Target, the bacterial DNA mismatch repair protein MutT (possibly a single domain): MEFRQTQNNTVQYAAAGGVVVRGGRVLVLRRPSKGEVRLPKGHIEPGESPDETALRETEEESGYGAADIESALGSQMVEFDHKGKHYIRTEHYFLMSLPDTPEVNTPRGEDQFLPDWLPWEEALSQLTFEAEREWVRRARRVIG

Starting antibody Fv, heavy and light chains: VH: EVQLVESGGGLIQPGGSLRLSCVVSGFNFSYSDMSWIRQAPGKGLEWVSVISSTGRTHYADSVKGRFTISRDSSQNTLYLQMNSLRAEDTAVYYCARGFSIIDAWGQGTLVTVSS VL: DIQMTQSPSPLSASVGDRVTITCQASQDILNVLNWYQQKPGKAPKLLIHDASNLEAGVPSRFSGSGSGTDFTFTISSLQPEDIATYYCQQALRIRVTFGGGTKVEIK

Folding the sequences together gives this model.
Amino acid sequence: MEFRQTQNNTVQYAAAGGVVVRGGRVLVLRRPSKGEVRLPKGHIEPGESPDETALRETEEESGYGAADIESALGSQMVEFDHKGKHYIRTEHYFLMSLPDTPEVNTPRGEDQFLPDWLPWEEALSQLTFEAEREWVRRARRVIG
Amino acid sequence: EVQLVESGGGLIQPGGSLRLSCVVSGFNFSYSDMSWIRQAPGKGLEWVSVISSTGRTHYADSVKGRFTISRDSSQNTLYLQMNSLRAEDTAVYYCARGFSIIDAWGQGTLVTVSS
Amino acid sequence: DIQMTQSPSPLSASVGDRVTITCQASQDILNVLNWYQQKPGKAPKLLIHDASNLEAGVPSRFSGSGSGTDFTFTISSLQPEDIATYYCQQALRIRVTFGGGTKVEIK
Repeated sequence: MEFRQTQNNTVQYAAAGGVVVRGGRVLVLRRPSKGEVRLPKGHIEPGESPDETALRETEEESGYGAADIESALGSQMVEFDHKGKHYIRTEHYFLMSLPDTPEVNTPRGEDQFLPDWLPWEEALSQLTFEAEREWVRRARRVIG
Repeated sequence: EVQLVESGGGLIQPGGSLRLSCVVSGFNFSYSDMSWIRQAPGKGLEWVSVISSTGRTHYADSVKGRFTISRDSSQNTLYLQMNSLRAEDTAVYYCARGFSIIDAWGQGTLVTVSS
Repeated sequence: DIQMTQSPSPLSASVGDRVTITCQASQDILNVLNWYQQKPGKAPKLLIHDASNLEAGVPSRFSGSGSGTDFTFTISSLQPEDIATYYCQQALRIRVTFGGGTKVEIK
């Protein structure tokens, strides 16, 4: 996990994730402990590319390991405050696909995520964070 | 440290074949898309081919049907089989990690196609 | 395929000059455009990804901007070590394409 401490309690880091589609539906991850609905995402580890991170974190958090990247969706800078620190996260997202009958492994992430497959409009309405809703909108635009 | 080392370049006559190899280390090859990118002498960069982590392949129109990209994850090695070579295939061939954000490149191997 | 048109090529400037290179895509590529530096005899090096994000260790005199079809790469104060050819690259589609390159020389 790679962090950069800057002046005035600002922490910068990079993350990558995926908008994973299958059969016209979008993968979301429900986290009941926090009442959150998220896209797959995680920190870029030393020596990883953003593409590699997106695939790895998708498998770790959802159990789906055979996704393919169809398109890059770019990056966004997300800023937020938490416990007296200011965070600047650069997020990289990819449009990813799975076959109609994908192999599912046991998720390995520390948080308990419950994967679910939602139609586009339901994903947009249920995702907790606007930045992730924007990633879904970009993915839909790229699919056309 | 991420490293990509190409080999297999050389001088070949038109119509001949060569197989390029790229041995990689310092990253998880099984989660990585891998690309070949070439540069003719004095010219710009040209994408040649990509292979996904799951083995799906894409090719530039100029090489489709003649070149085959493949990977061997047990040996951390990317390959480019080049058949029916033409003078316009003369270039330095770079192995690269990724397709979108290409953040790691090899030093390249020269392929010269001339009679 | 998405065509990338890059200008100027070549470019001569003095040390300390502001250098601007433009790149135009044949269709909307969001902000999914990268900039590479290639010094003679070397492999390309990624400087900027997704239009404006500097890679770690890249000097702050380098910057990028744009979205859609029109993108700009700027060196705010040209240094002797910046002599290189610069390439833009779209990555919205898996069949990536590069601009033709801009060779930057010191006059």

The site runs from a loop and acidic helix (G47 to E59), across strands carrying D68 to S75, H92 and F94, to a helix bearing R138, R141 and V142. Antibody residues are marked heavy or light and numbered sequentially along each chain; unmarked residues are the target's. All structures and binding outcomes here are computed, with no experiment behind them. Each variant is built on and compared with the parent, the best design so far.

Q: What happens to binding when the antibody carries heavy S53I and light H49T?

A: Predicted binding deteriorates sharply. In the parent, heavy S53 in CDR-H2 grazes L55 and A67, and framework residue light H49 hydrogen-bonds to H92. The variant has no reliable pose, and either the added bulk or the histidine's removal could be responsible.

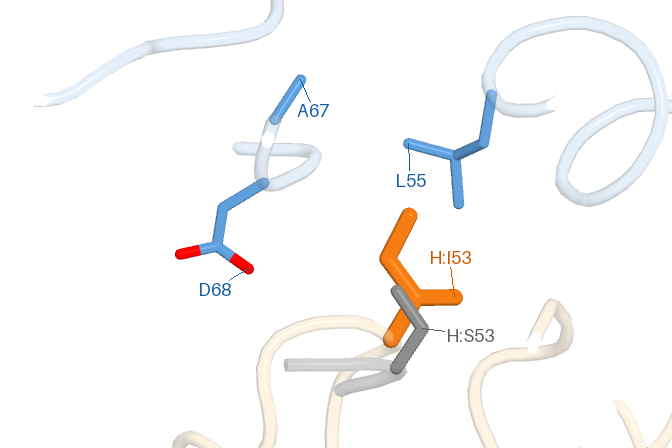
Heavy S53I overlaid on the parent's pose near L55, A67 and D68, with the old side chain gray, the new orange and target residues blue. Here and below, any dashes link polar atoms that lie close in one sampled model; the description keeps to bonds found in a majority of the models.

Q: Does the heavy R97A variant bind less or more avidly than the parent?

A: Far less avidly, the model predicts, and its placement is uncertain. Heavy R97 in CDR-H3 forms a salt bridge with E52, hydrogen-bonds to the G47 backbone and rests against S49. Alanine lacks the reach and charge for this, which likely explains the loss.

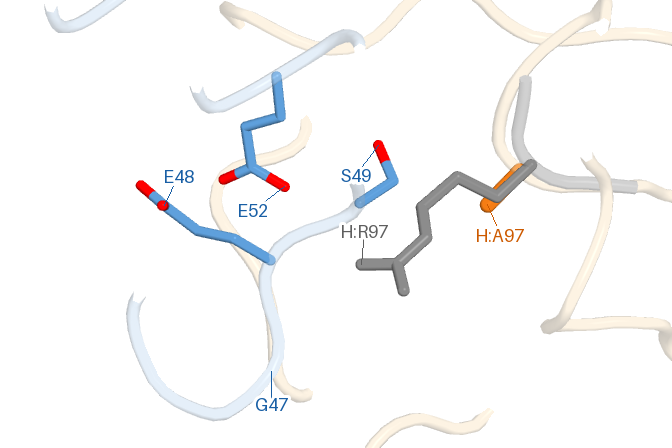
Heavy R97A overlaid on the parent's pose near G47, S49 and E52.

Q: Does heavy S100G strengthen the hold on the target?

A: No, predicted binding gets much weaker, with no dependable pose. Heavy S100 hydrogen-bonds to D51. Glycine removes the side chain altogether and may also leave CDR-H3 too flexible.

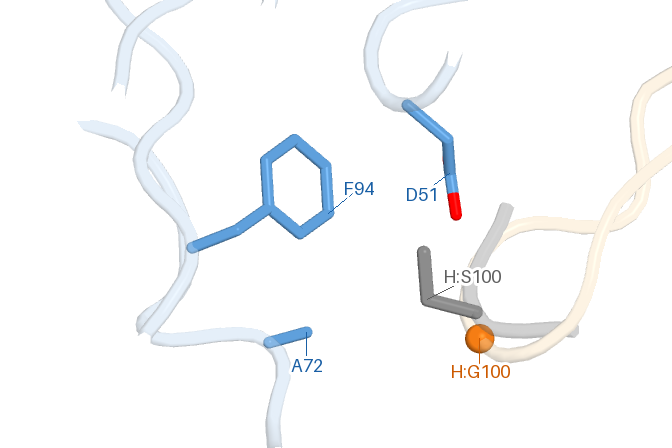
Heavy S100G overlaid on the parent's pose near D51, A72 and F94.

Q: Which direction does affinity move with light L30S?

A: Steeply downward, by prediction, and the model cannot place the variant confidently. Light L30 in CDR-L1 only brushes L73, R138, R141 and V142. Such faint contact hardly explains the drop, though leucine may cover this partly nonpolar patch better than serine can.

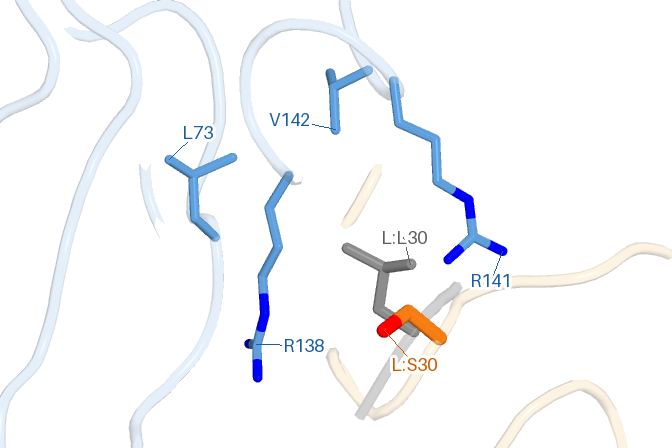
Light L30S overlaid on the parent's pose near L73, R138, R141 and V142.

Q: How does light N31Y change affinity?

A: It is predicted to lower it greatly. Light N31 lies at the edge of contact with L73, G74, S75 and R138. A tyrosine ring might crowd that space, but without a trustworthy pose this is conjecture.

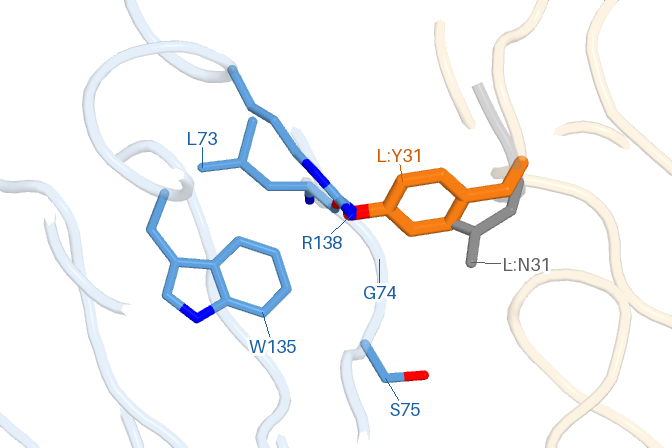
Light N31Y overlaid on the parent's pose near L73, S75, W135 and R138.

Q: How would light I94V change engagement with the target?

A: It strengthens modelled engagement, and this variant becomes the parent. Light I94 in CDR-L3 scarcely reaches I69 and E70, whereas valine sits against E70. Light L92 also gains a backbone-to-backbone hydrogen bond with A72, suggesting that the smaller side chain lets the loop settle against the strand.

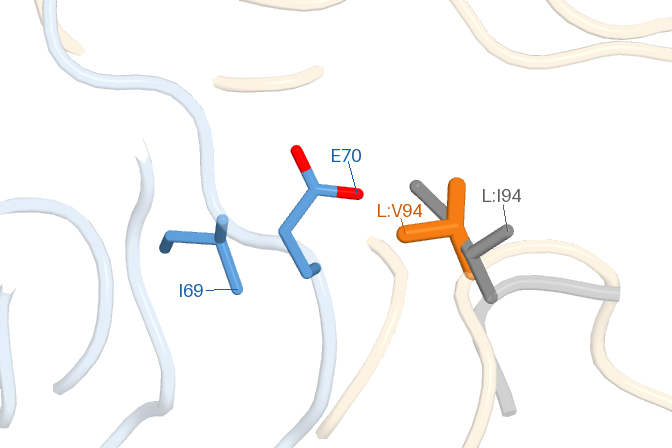
Light I94V beside I69 and E70.

Q: What happens to binding with heavy G98D?

A: Predicted binding improves, and the edit is carried forward. Glycine in this CDR-H3 position hardly meets D51, while aspartate lies against both S49 and D51. The added contact apparently outweighs the cost of bringing like charges together.

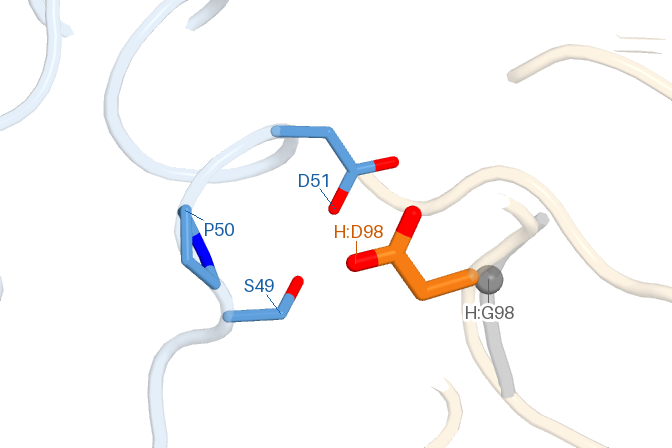
Heavy G98D beside S49, P50 and D51.

Q: Does the variant with heavy S52N and heavy R97Q bind less or more avidly?

A: Far less avidly, by prediction. Heavy N52 preserves the serine's hydrogen bond to D68. Heavy Q97 still bonds to the G47 backbone, but loses the packing on S49 and trades the E52 salt bridge for a hydrogen bond. A salt bridge gained between light D28 and R141 does not compensate. Given heavy R97A, the missing arginine is the likelier cause, though this pair cannot isolate it.

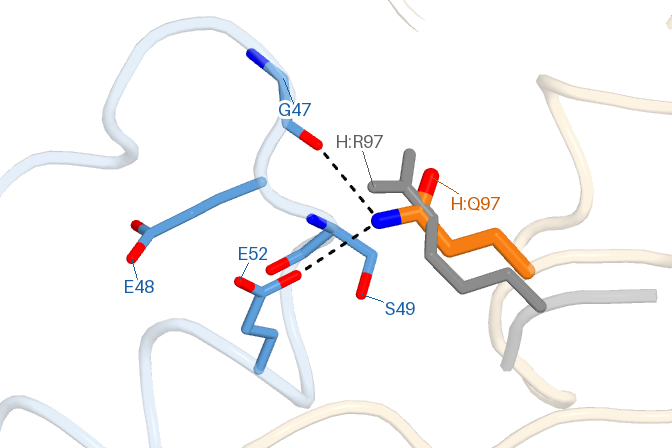
Heavy R97Q beside G47, S49 and E52.

Q: Does heavy S32A strengthen the hold?

A: No, computed binding gets much weaker and the pose becomes doubtful. Heavy S32 in CDR-H1 hydrogen-bonds to E52. Alanine lacks only the hydroxyl, so that bond probably matters.

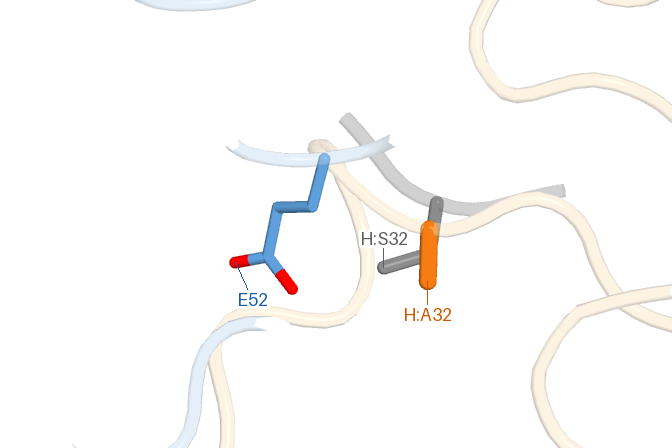
Heavy S32A overlaid on the parent's pose near E52.

Q: Which direction does affinity move with heavy D98Q?

A: Downward, in the model. Glutamine removes the repulsion with D51 but gives up aspartate's packing on S49 and D51, keeping no stable target contact. Heavy F99 now leans on D51 instead. A shorter side chain seems to fit position 98 better.

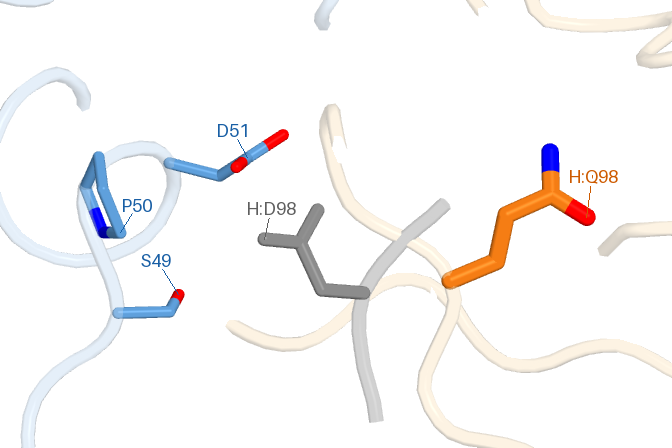
Heavy D98Q beside S49, P50 and D51.

Q: How do heavy D33Y and heavy D98S together change affinity?

A: They raise predicted affinity, and both enter the parent. Each aspartate sat close to the like-charged D51. Heavy Y33 in CDR-H1 now packs against L55 and I69 and hydrogen-bonds to the I69 backbone, while heavy S98 hydrogen-bonds to D51. Less repulsion and new contacts plausibly both help, but the credit cannot be divided.

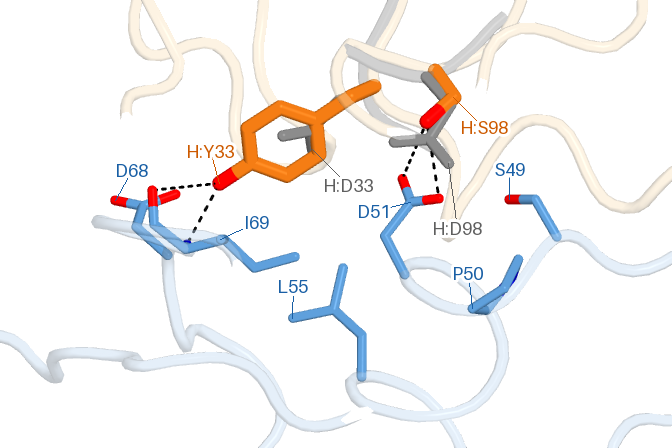
Heavy D33Y and heavy D98S near S49, D51, L55 and I69.

Q: How would heavy S52R change engagement?

A: It leaves predicted engagement about unchanged, so serine stays. In this parent, heavy S52 only skims D68. Arginine packs against D68, forms salt bridges with D68 and E70 and bonds to the I69 backbone; heavy T54 also gains packing on D68. The contacts do not explain the lack of gain.

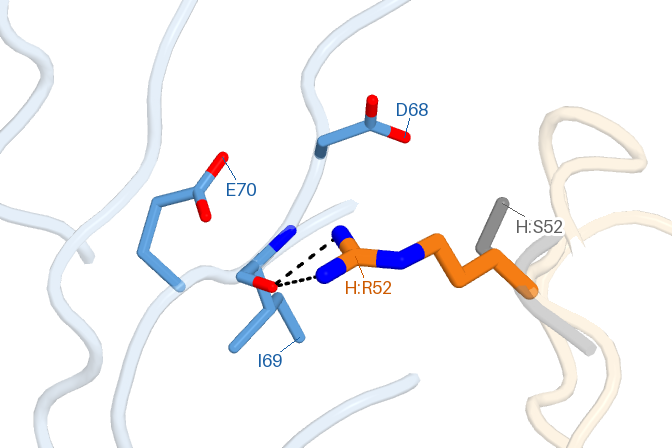
Heavy S52R beside D68, I69 and E70.

Q: What happens to binding with heavy S100N?

A: Predicted binding stays roughly level, and the parent stands. Heavy S100 by now makes only glancing contact with D51, A72 and F94, and asparagine rests on F94. Taken with the glycine result, this suggests that having a small side chain matters more than any particular hydrogen bond.

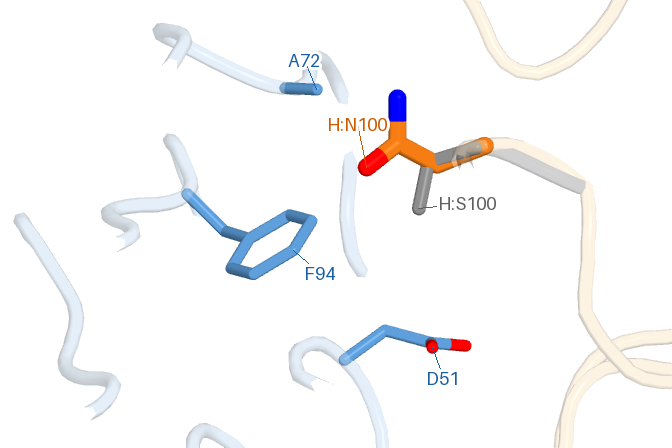
Heavy S100N beside D51, A72 and F94.

Q: Does the variant with heavy Y31D and heavy Y33D bind less or more avidly?

A: Less avidly, the model predicts. Heavy Y31 lies along E52, L55 and R56 and hydrogen-bonds to E59; aspartate keeps only the contact with the like-charged E52. Heavy D33 gives up L55 and I69 and again sits near D51. Light L30 also loses its packing on V142, and light R93 its hydrogen bond to S71. Replacing rings with acids likely suits this acidic helix poorly, though neither edit is isolated.

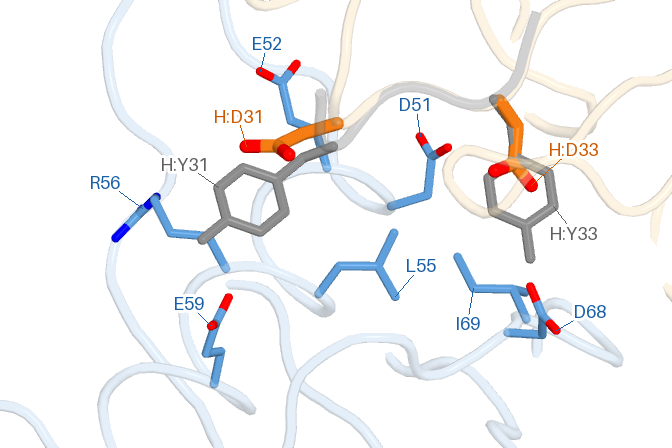
Heavy Y31D and heavy Y33D near D51, E52, L55, E59 and I69.

Q: Do heavy T54R and heavy R56K together strengthen the hold?

A: No, predicted binding stays about where it was, and neither edit is kept. In CDR-H2, heavy R54 retains the threonine's packing on A66 but hydrogen-bonds to the A66 backbone instead of D68. Heavy K56 is only marginally in contact, losing the arginine's packing on D68 and salt bridge with E70. These contacts may be dispensable, or the edits may offset each other.

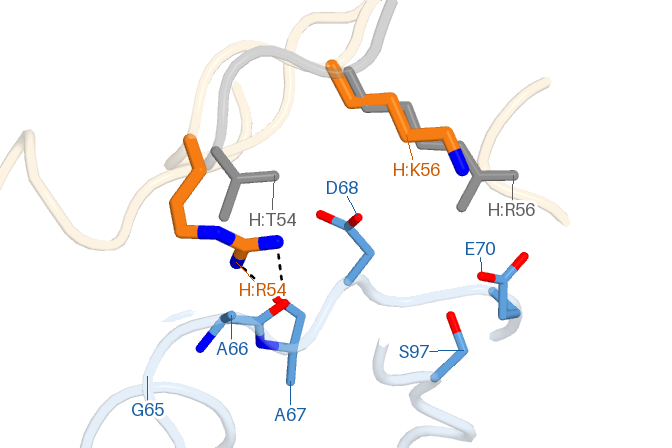
Heavy T54R and heavy R56K near A66, D68 and E70.

The best design overall differs from the start by heavy D33Y, heavy G98S and light I94V. It has a confidently modelled interface and far better predicted binding.

Final sequence: VH: EVQLVESGGGLIQPGGSLRLSCVVSGFNFSYSYMSWIRQAPGKGLEWVSVISSTGRTHYADSVKGRFTISRDSSQNTLYLQMNSLRAEDTAVYYCARSFSIIDAWGQGTLVTVSS VL: DIQMTQSPSPLSASVGDRVTITCQASQDILNVLNWYQQKPGKAPKLLIHDASNLEAGVPSRFSGSGSGTDFTFTISSLQPEDIATYYCQQALRVRVTFGGGTKVEIK

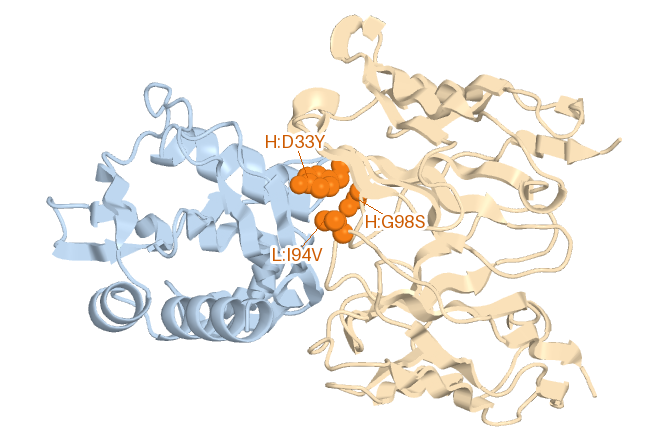
The final complex, with the target pale blue, the antibody pale orange and side chains that differ from the start as orange spheres.

Against this target, the predictions favor meeting the acidic helix with positive charge and hydroxyls: arginine at heavy 97 and serine at heavy 32 for E52, and a short polar residue at heavy 98 for D51. They favor tyrosines at heavy 31 and 33 to cover L55 and I69, with heavy F99 against I69, A72 and F94. Heavy 100 accepts serine or asparagine, while extra arginine contacts around D68 and E70 bring no clear gain.

On the light chain, they favor leucine at 30 against L73 and V142, and valine at 94, which accompanies closer backbone bonding of light L92 to the strand. Light D50 and N53 hydrogen-bond to S75, though their importance is untested. The predictions argue against stripping down heavy 32, 97 or 100, glutamine at heavy 98, paired acids at heavy 31 and 33, tyrosine at light 31, and combining heavy S53I with light H49T.